The binder covered a largely nonpolar surface of strands and connecting loops on the biotin carboxyl carrier protein of Corynebacterium. It was a 76-residue minibinder, made of a long N-terminal loop and two helices. All structures and binding outcomes described here were computed, and none was measured.

Target sequence: MGKNIAEQKHKEECDKVKTMFICAPFAGIVHYHVSPGQKIATGELVASVEAVKLEAPLVAPGPGVVAVVHYEDHVDVSGGDKLLELKEAE

Starting binder sequence: SNHIHNLGGRVVIGPDPEKFEPYFKRMNKLVRELREAVLKGDEKREEKVMKEIEKTMKEMIKAAEKALAEARRANQ

Backbone model:
């Protein structure tokens, strides 16, 4: 991988991978269930955000790979904070 | 009770998350209000705010699904 991630997209079709952001829906504590480089399936639980009397499970919108995990596990985040970047494959 | 209420929900996602700033601001405010109602033991307020949270979350998820579908369609 001595190149940027774009040039490793299934041979020559580098423009078919889309970056998707998973953001905290509200302020709370983030719990990650995935790590960078992990392959993910549609509907797989990737993270959750916990607040008082609330938990929001966050799931993958499609198959892909975890590109970036932005925070440490179990830290406080605010609504709108980018928690994960996924490289979604069609 | 001490049980955590789960929001059934999908990931808030998309290539343009800044477009969702009004939803994030509203949710941050509502969660703060929920915390305050819980701290005061105001069960009536707690229930009202929880319903607003659920509604706003549902709206945000639908908007994100629409934006994702439009992005996939426009660029394919």
């Amino acid at each position: 991988m001595g190149k940027n991630i774009a040039e490793q997209k299934h041979k020559e079709e580098c423009d078919k991978v889309k970056t998707m952001f998973i953001c905290a829906p509200f302020a709370g504590i983030v719990h990650y269930h995935v790590s960078p480089g992990q392959k993910i399936a549609t509907g797989e639980l990737v993270a959750s955000v916990e607040a008082v009397k609330l938990e929001a499970p966050l799931v993958a919108p499609g198959p892909g790979v975890v590109a970036v995990v932005h925070y440490e596990d179990h830290v406080d985040v605010s609504g709108g904070d980018k928690l994960l970047e996924l490289k979604e494959a069609e | 009770s001490n049980h955590i209420h789960n929001l059934g929900g999908r990931v808030v996602i998309g290539p343009d998350p800044e477009k969702f700033e009004p939803y994030f601001k509203r949710m941050n405010k509502l969660v703060r209000e929920l915390r305050e109602a819980v701290l005061k033991g105001d069960e009536k307020r707690e229930e009202k705010v929880m319903k607003e949270i659920e509604k706003t979350m549902k709206e945000m998820i639908k908007a994100a699904e629409k934006a994702l579908a439009e992005a996939r369609r426009a660029n394919q």

In the starting design, the binder's loop ran along target residues Lys53 to Pro61 and reached Met20 and Phe21. The first helix placed Phe24 against the target's Cys23, Pro25, Gly79 and Gly80, while the second formed salt bridges from Glu46 and Arg72 to target Lys53 and Glu88. Each variant was made from, and compared with, the best design so far, termed the incumbent.

## Variant 1

R10N+V12A+E46F left computed binding essentially unchanged. Binder position 10 remained marginal, and Ala12 rested on target Pro61, whereas valine had grazed Ile22, Cys23 and Pro25. The binder's Phe46 still lay against target Lys53 but could not form a salt bridge, suggesting that this charge pair was dispensable or its loss offset. The starting design remained the incumbent.

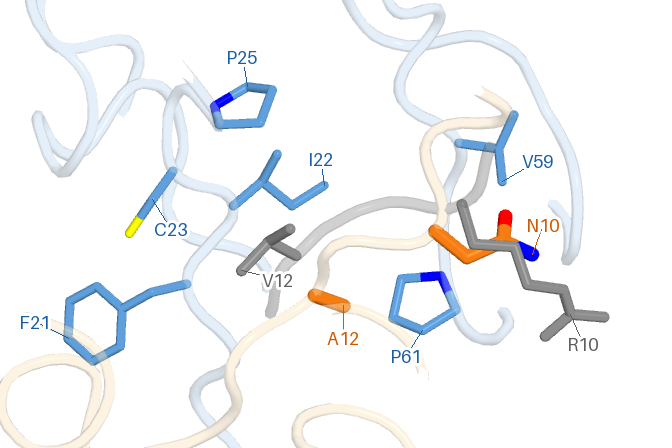
V12A and R10N near target Ile22, Cys23, Pro25, Val59 and Pro61, with old side chains gray, new ones orange and target residues blue. Only one of the repeated predictions is pictured each time, with dashes for its possible hydrogen bonds; the text goes by what most predictions agree on, which may be fewer bonds.

## Variant 2

V11I+P17R+R35S was predicted neither to boost nor to diminish binding, and was not retained. Binder Arg17 exchanged proline's contact with target Phe21 for packing against Gly80 and Lys82 and a hydrogen bond to the Gly80 backbone. Binder Ile11 and Ser35 lost close contact with target Val59 and Val52, respectively, so gains and losses may have cancelled.

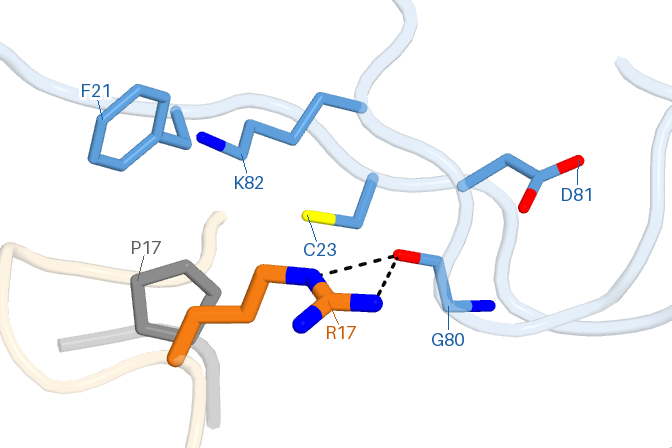
P17R beside target Phe21, Cys23, Gly80 and Lys82.

## Variant 3

With V12I+I13A+L68I, computed binding went up, and the variant became the incumbent. Where valine had only brushed the surface, binder Ile12 packed against target Cys23, Pro25 and Leu58 and formed a backbone hydrogen bond with Cys23. Binder residue 13 moved from target Pro61 to Cys23, while binder Ile68 added Pro61 to its contact with Met20. Better filling of a nonpolar patch plausibly helped, although no mutation was isolated.

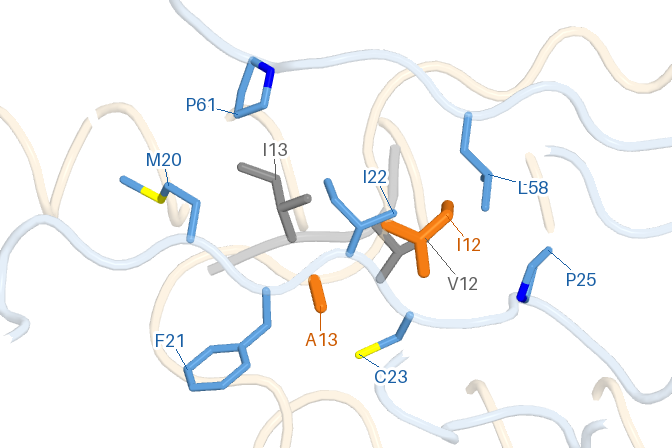
V12I and I13A among target Cys23, Pro25, Leu58 and Pro61.

## Variant 4

I53A alone made no appreciable difference to computed binding, and the incumbent stood. Shortening this side chain in the binder's second helix removed its contact with target Leu54. That contact appeared expendable, perhaps because other nonpolar binder residues also surrounded the leucine.

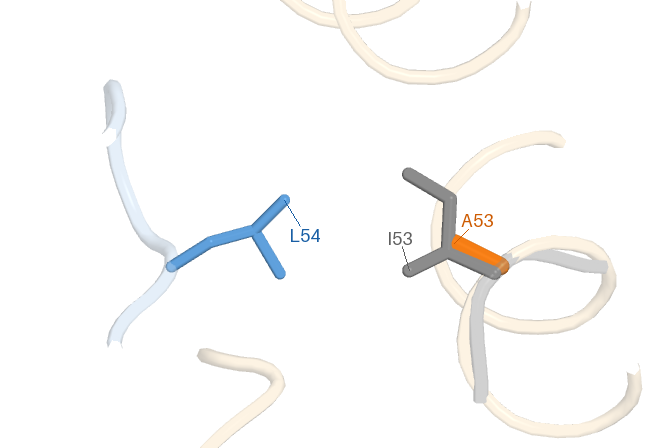
I53A opposite target Leu54.

## Variant 5

I4W+L7W+G14E was predicted to diminish binding. In the binder's loop, Trp4 lost isoleucine's contacts with target Lys53 and Leu54. Binder Trp7 kept target Leu54 but gave up Phe26 and the backbone bond to Glu55. Binder Glu14 lacked glycine's bond to target Phe21, and binder Ser1 and His5 lost backbone bonds too. The larger side chains may together have loosened both ends of the loop.

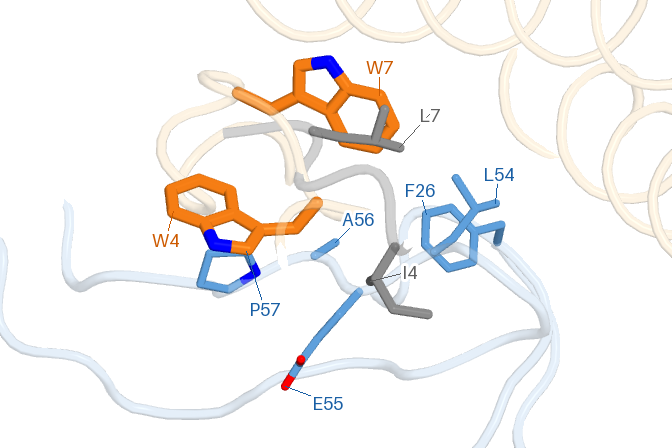
L7W and I4W near target Phe26, Leu54 and Glu55, with the old binder laid onto the new pose.

## Variant 6

Computed binding went down sharply with L7M+F24K+N75D. Binder Lys24 still reached target Gly79 and Gly80, but lost the aromatic ring's contacts with Cys23 and Pro25, as well as leaving that nonpolar patch beside a charged side chain. Binder Met7 made no stable contact, and binder Asp75 gained a salt bridge to target Lys18 while approaching the like-charged Glu90. Loss of the ring was a plausible cause, but could not be separated from the other changes.

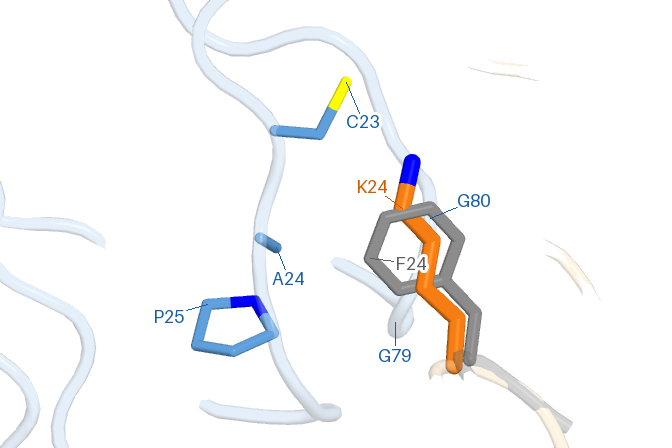
F24K beside target Cys23, Pro25, Gly79 and Gly80.

## Variant 7

After I4F+L7K+V11I, computed binding stayed about level, and the incumbent was kept. Binder Phe4 and Lys7 lost their predecessors' packing around target Leu54, and backbone bonds to target Lys53 and Glu55 disappeared. Binder Ile11 preserved valine's contacts with target Val59 and Pro61. The contacts did not explain the neutral result, though the start of the loop may simply have contributed little.

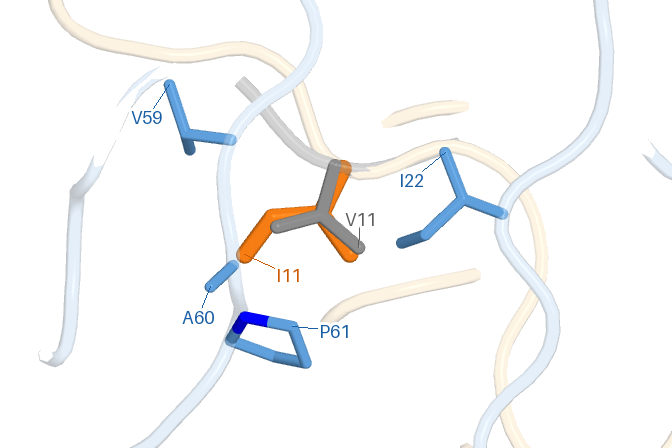
V11I near target Ile22, Val59 and Pro61.

## Variant 8

On its own, V11I had no clear effect on predicted binding and was not adopted. Binder Ile11 only skimmed target Ile22 and Val59, whereas valine had sat against Val59 and Pro61. Close packing by this side chain therefore seemed unnecessary.

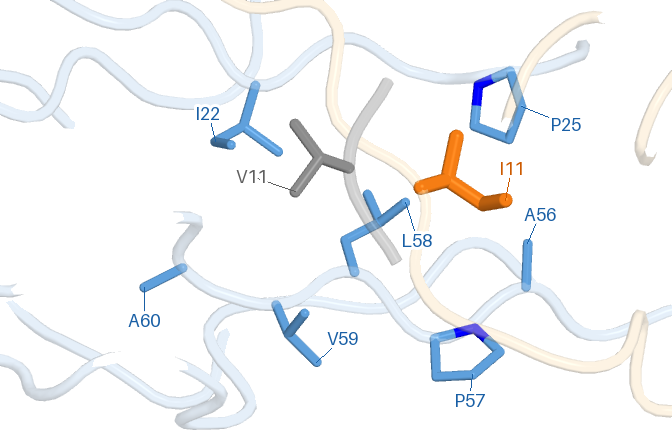
V11I with target Ile22, Leu58 and Val59.

## Variant 9

L7F+G14A+V38Y left computed binding much as it was, so the incumbent remained. Each new residue preserved the old contacts: binder Phe7 with target Phe26, Leu54 and Glu55, binder Ala14 with the target's Phe21 backbone, and binder Tyr38 with target Val52 and Lys53. These sites apparently accommodated the extra bulk without net benefit.

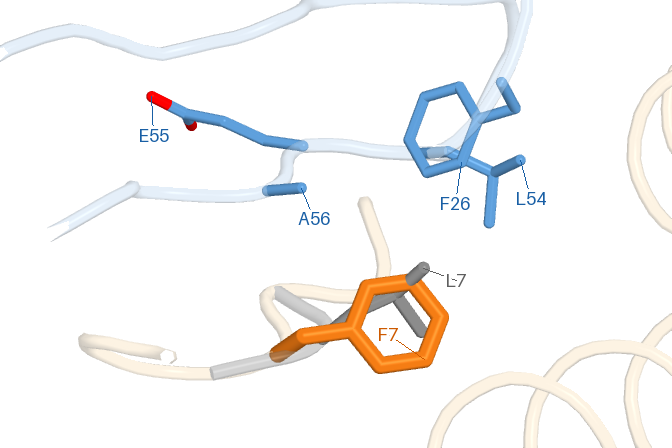
L7F beside target Phe26, Leu54, Glu55 and Ala56.

## Variant 10

The single mutation I12R was predicted to diminish binding greatly. Binder Arg12 lay against target Ile22 and Pro61, abandoning isoleucine's packing with Cys23, Pro25 and Leu58 and its backbone bond to Cys23. The binder's neighbouring Val11 also lost its packing. The cost belonged to position 12, probably because a long, charged side chain could not settle into the nonpolar site.

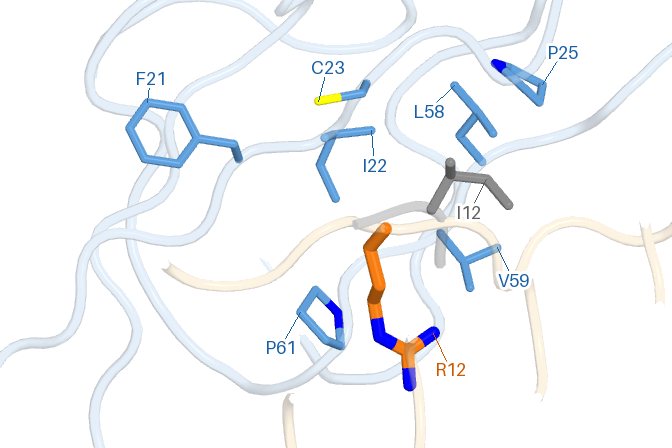
I12R among target Ile22, Cys23, Pro25, Leu58 and Pro61.

## Variant 11

N2D+I12L+A13K sent computed binding steeply down. The binder shifted on the target, and its Leu12 and Lys13 lost target Cys23, retaining only a glancing contact with Phe21. Binder Gly14 and Pro15 lost their holds on target Phe21 and Met20, while binder position 2, previously free, just reached target Lys53. Leucine's different branching or lysine's size and charge could have displaced the loop.

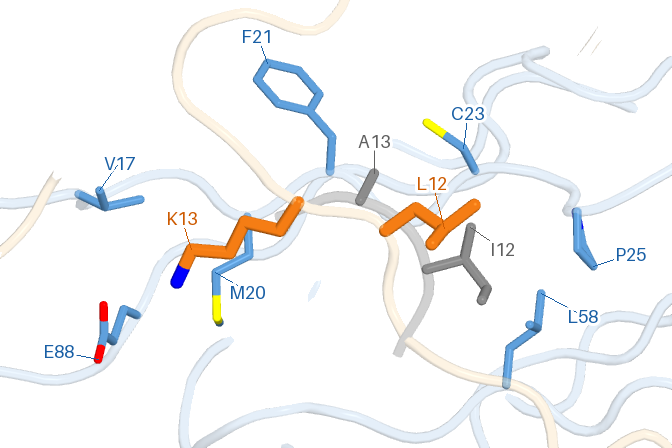
I12L and A13K near target Met20, Phe21, Cys23, Pro25 and Leu58.

## Variant 12

I4L+L7M+F24L was predicted to diminish binding by a wide margin. Binder Leu4 and Met7 kept most of the earlier contacts, but binder Leu24 reached only target Pro25 and Gly80, losing Cys23 and Gly79. One helical turn away, binder Asn28 lost its hydrogen bonds to the backbone of target Ala27 and Gly79. This suggested that position 24 needed the breadth of a ring as well as nonpolar character.

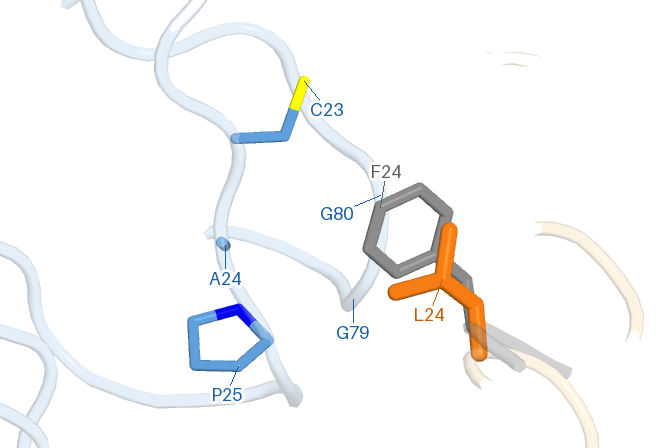
F24L opposite target Cys23, Pro25, Gly79 and Gly80.

## Variant 13

For I4M+M27R+E46K, computed binding went far down. The complex could not be modelled reliably, so the new contacts were unknown. In the incumbent, binder Ile4 had touched target Lys53 and Leu54, binder Met27 had covered target Phe26, and binder Glu46 had paired with target Lys53. Burying a charge at position 27, or facing lysine with lysine at 46, might have been unfavorable.

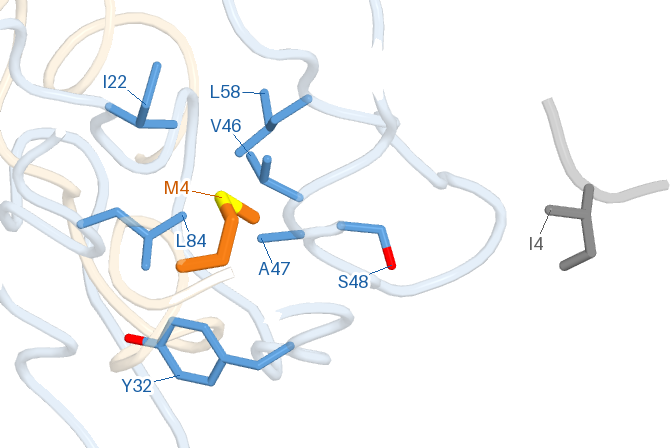
I4M with the variant laid onto the earlier design's pose, showing target Ile22, Tyr32, Val46, Leu58 and Leu84.

## Variant 14

Computed binding held roughly steady with L7W+V31Y+M57L, which was not carried forward. Binder Tyr31 traded valine's contact with target Phe26 for Ala27, Ala51, Val52 and Leu54, and hydrogen-bonded to the Val52 backbone. Binder Leu57 stayed on target Pro25, but binder Trp7 lost nearly all of leucine's contacts. The tyrosine may have compensated for a looser loop.

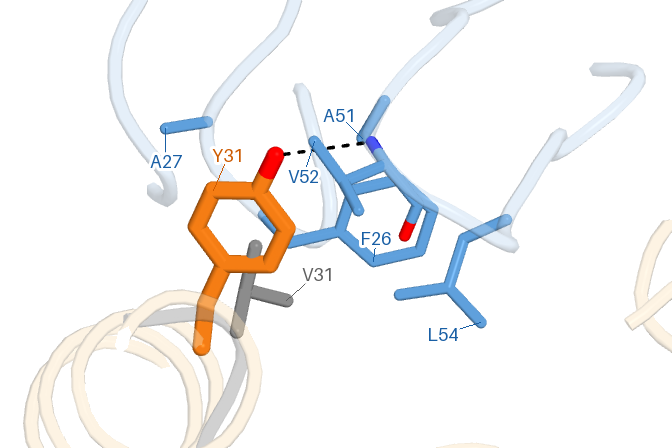
V31Y among target Phe26, Ala27, Ala51, Val52 and Leu54.

## Variant 15

I4Y+G8F+F24R was predicted to diminish binding severely. Binder Arg24, like lysine before it, retained target Gly79 and Gly80 but lost Cys23 and Pro25. Binder Tyr4 now only grazed target Lys53 and Leu54, and binder Phe8 engaged target Pro57 no more than glycine had. The repeated losses pointed to the binder's Phe24, although each replacement had come with other mutations.

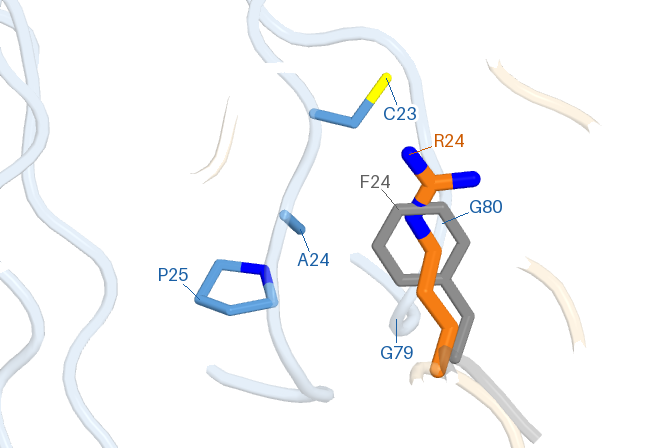
F24R near target Cys23, Pro25, Gly79 and Gly80.

## Variant 16

R10A was predicted to boost binding and gave a new incumbent. Binder Arg10 had formed a backbone hydrogen bond with target Val59, and alanine kept it while also pairing with target Pro57. Removing the long side chain presumably let the loop's main chain align better with the target strand.

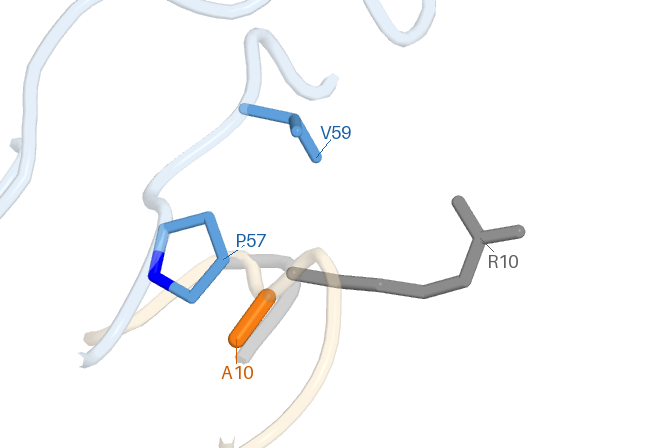
R10A alongside target Pro57 and Val59.

## Variant 17

Computed binding went up with G9P+V11P+N28D, and all three mutations were kept. Binder Pro9 packed against target Val59, which glycine had scarcely reached, and binder Pro11 retained target Pro61 but not Val59. Binder Asp28 preserved the bonds to the backbone of target Ala27 and Gly79. Binder Ala13 gained a backbone bond to target Phe21, although it and binder Ile12 lost some packing. The prolines may have stiffened the loop in its bound shape, but individual contributions were unresolved.

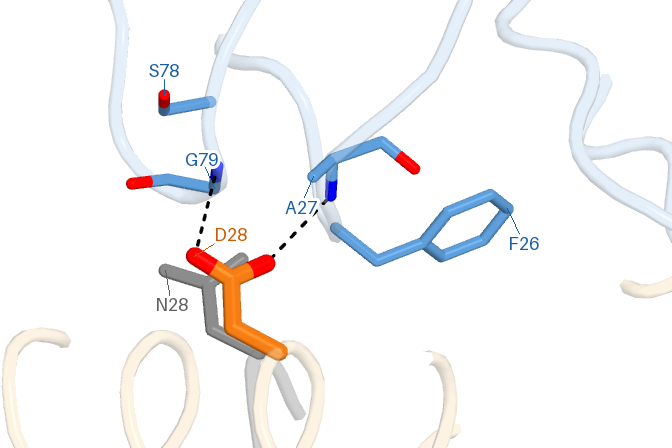
N28D beside target Phe26, Ala27, Ser78 and Gly79.

## The final design and the target's preferences

The best design was variant 17, which carried G9P+R10A+V11P+V12I+I13A+N28D+L68I and was predicted to bind far better than the start, with a confidently modelled interface.

Final binder sequence: SNHIHNLGPAPIAGPDPEKFEPYFKRMDKLVRELREAVLKGDEKREEKVMKEIEKTMKEMIKAAEKAIAEARRANQ

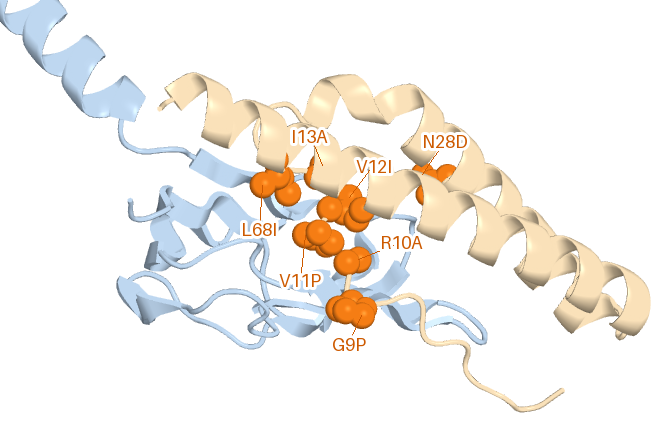
The final complex, with the target pale blue, the binder pale orange and side chains that differ from the start as orange spheres.

The predictions favored nonpolar coverage of the target around Cys23 and Pro25, with isoleucine at binder position 12 and phenylalanine at 24. They also favored a loop that paired its backbone with target Phe21, Cys23, Pro57 and Val59, using alanine at binder positions 10 and 13 and proline at 9 and 11. Of the gains, only that of Ala10 was isolated. Asparagine or aspartate at binder position 28 supplied hydrogen bonds to the target's loops.

Binder positions 4, 7, 31, 38 and 53 tolerated some substitutions without predicted gain. The predictions disfavored arginine at 12 and, within combined mutations, lysine, arginine or leucine at 24, leucine at 12 with lysine at 13, positive charges at 27 and 46, and tryptophans at 4 and 7 with glutamate at 14. Overall, they favored compact loop residues lying close along the target's strands, beside an aromatic anchor on the first helix.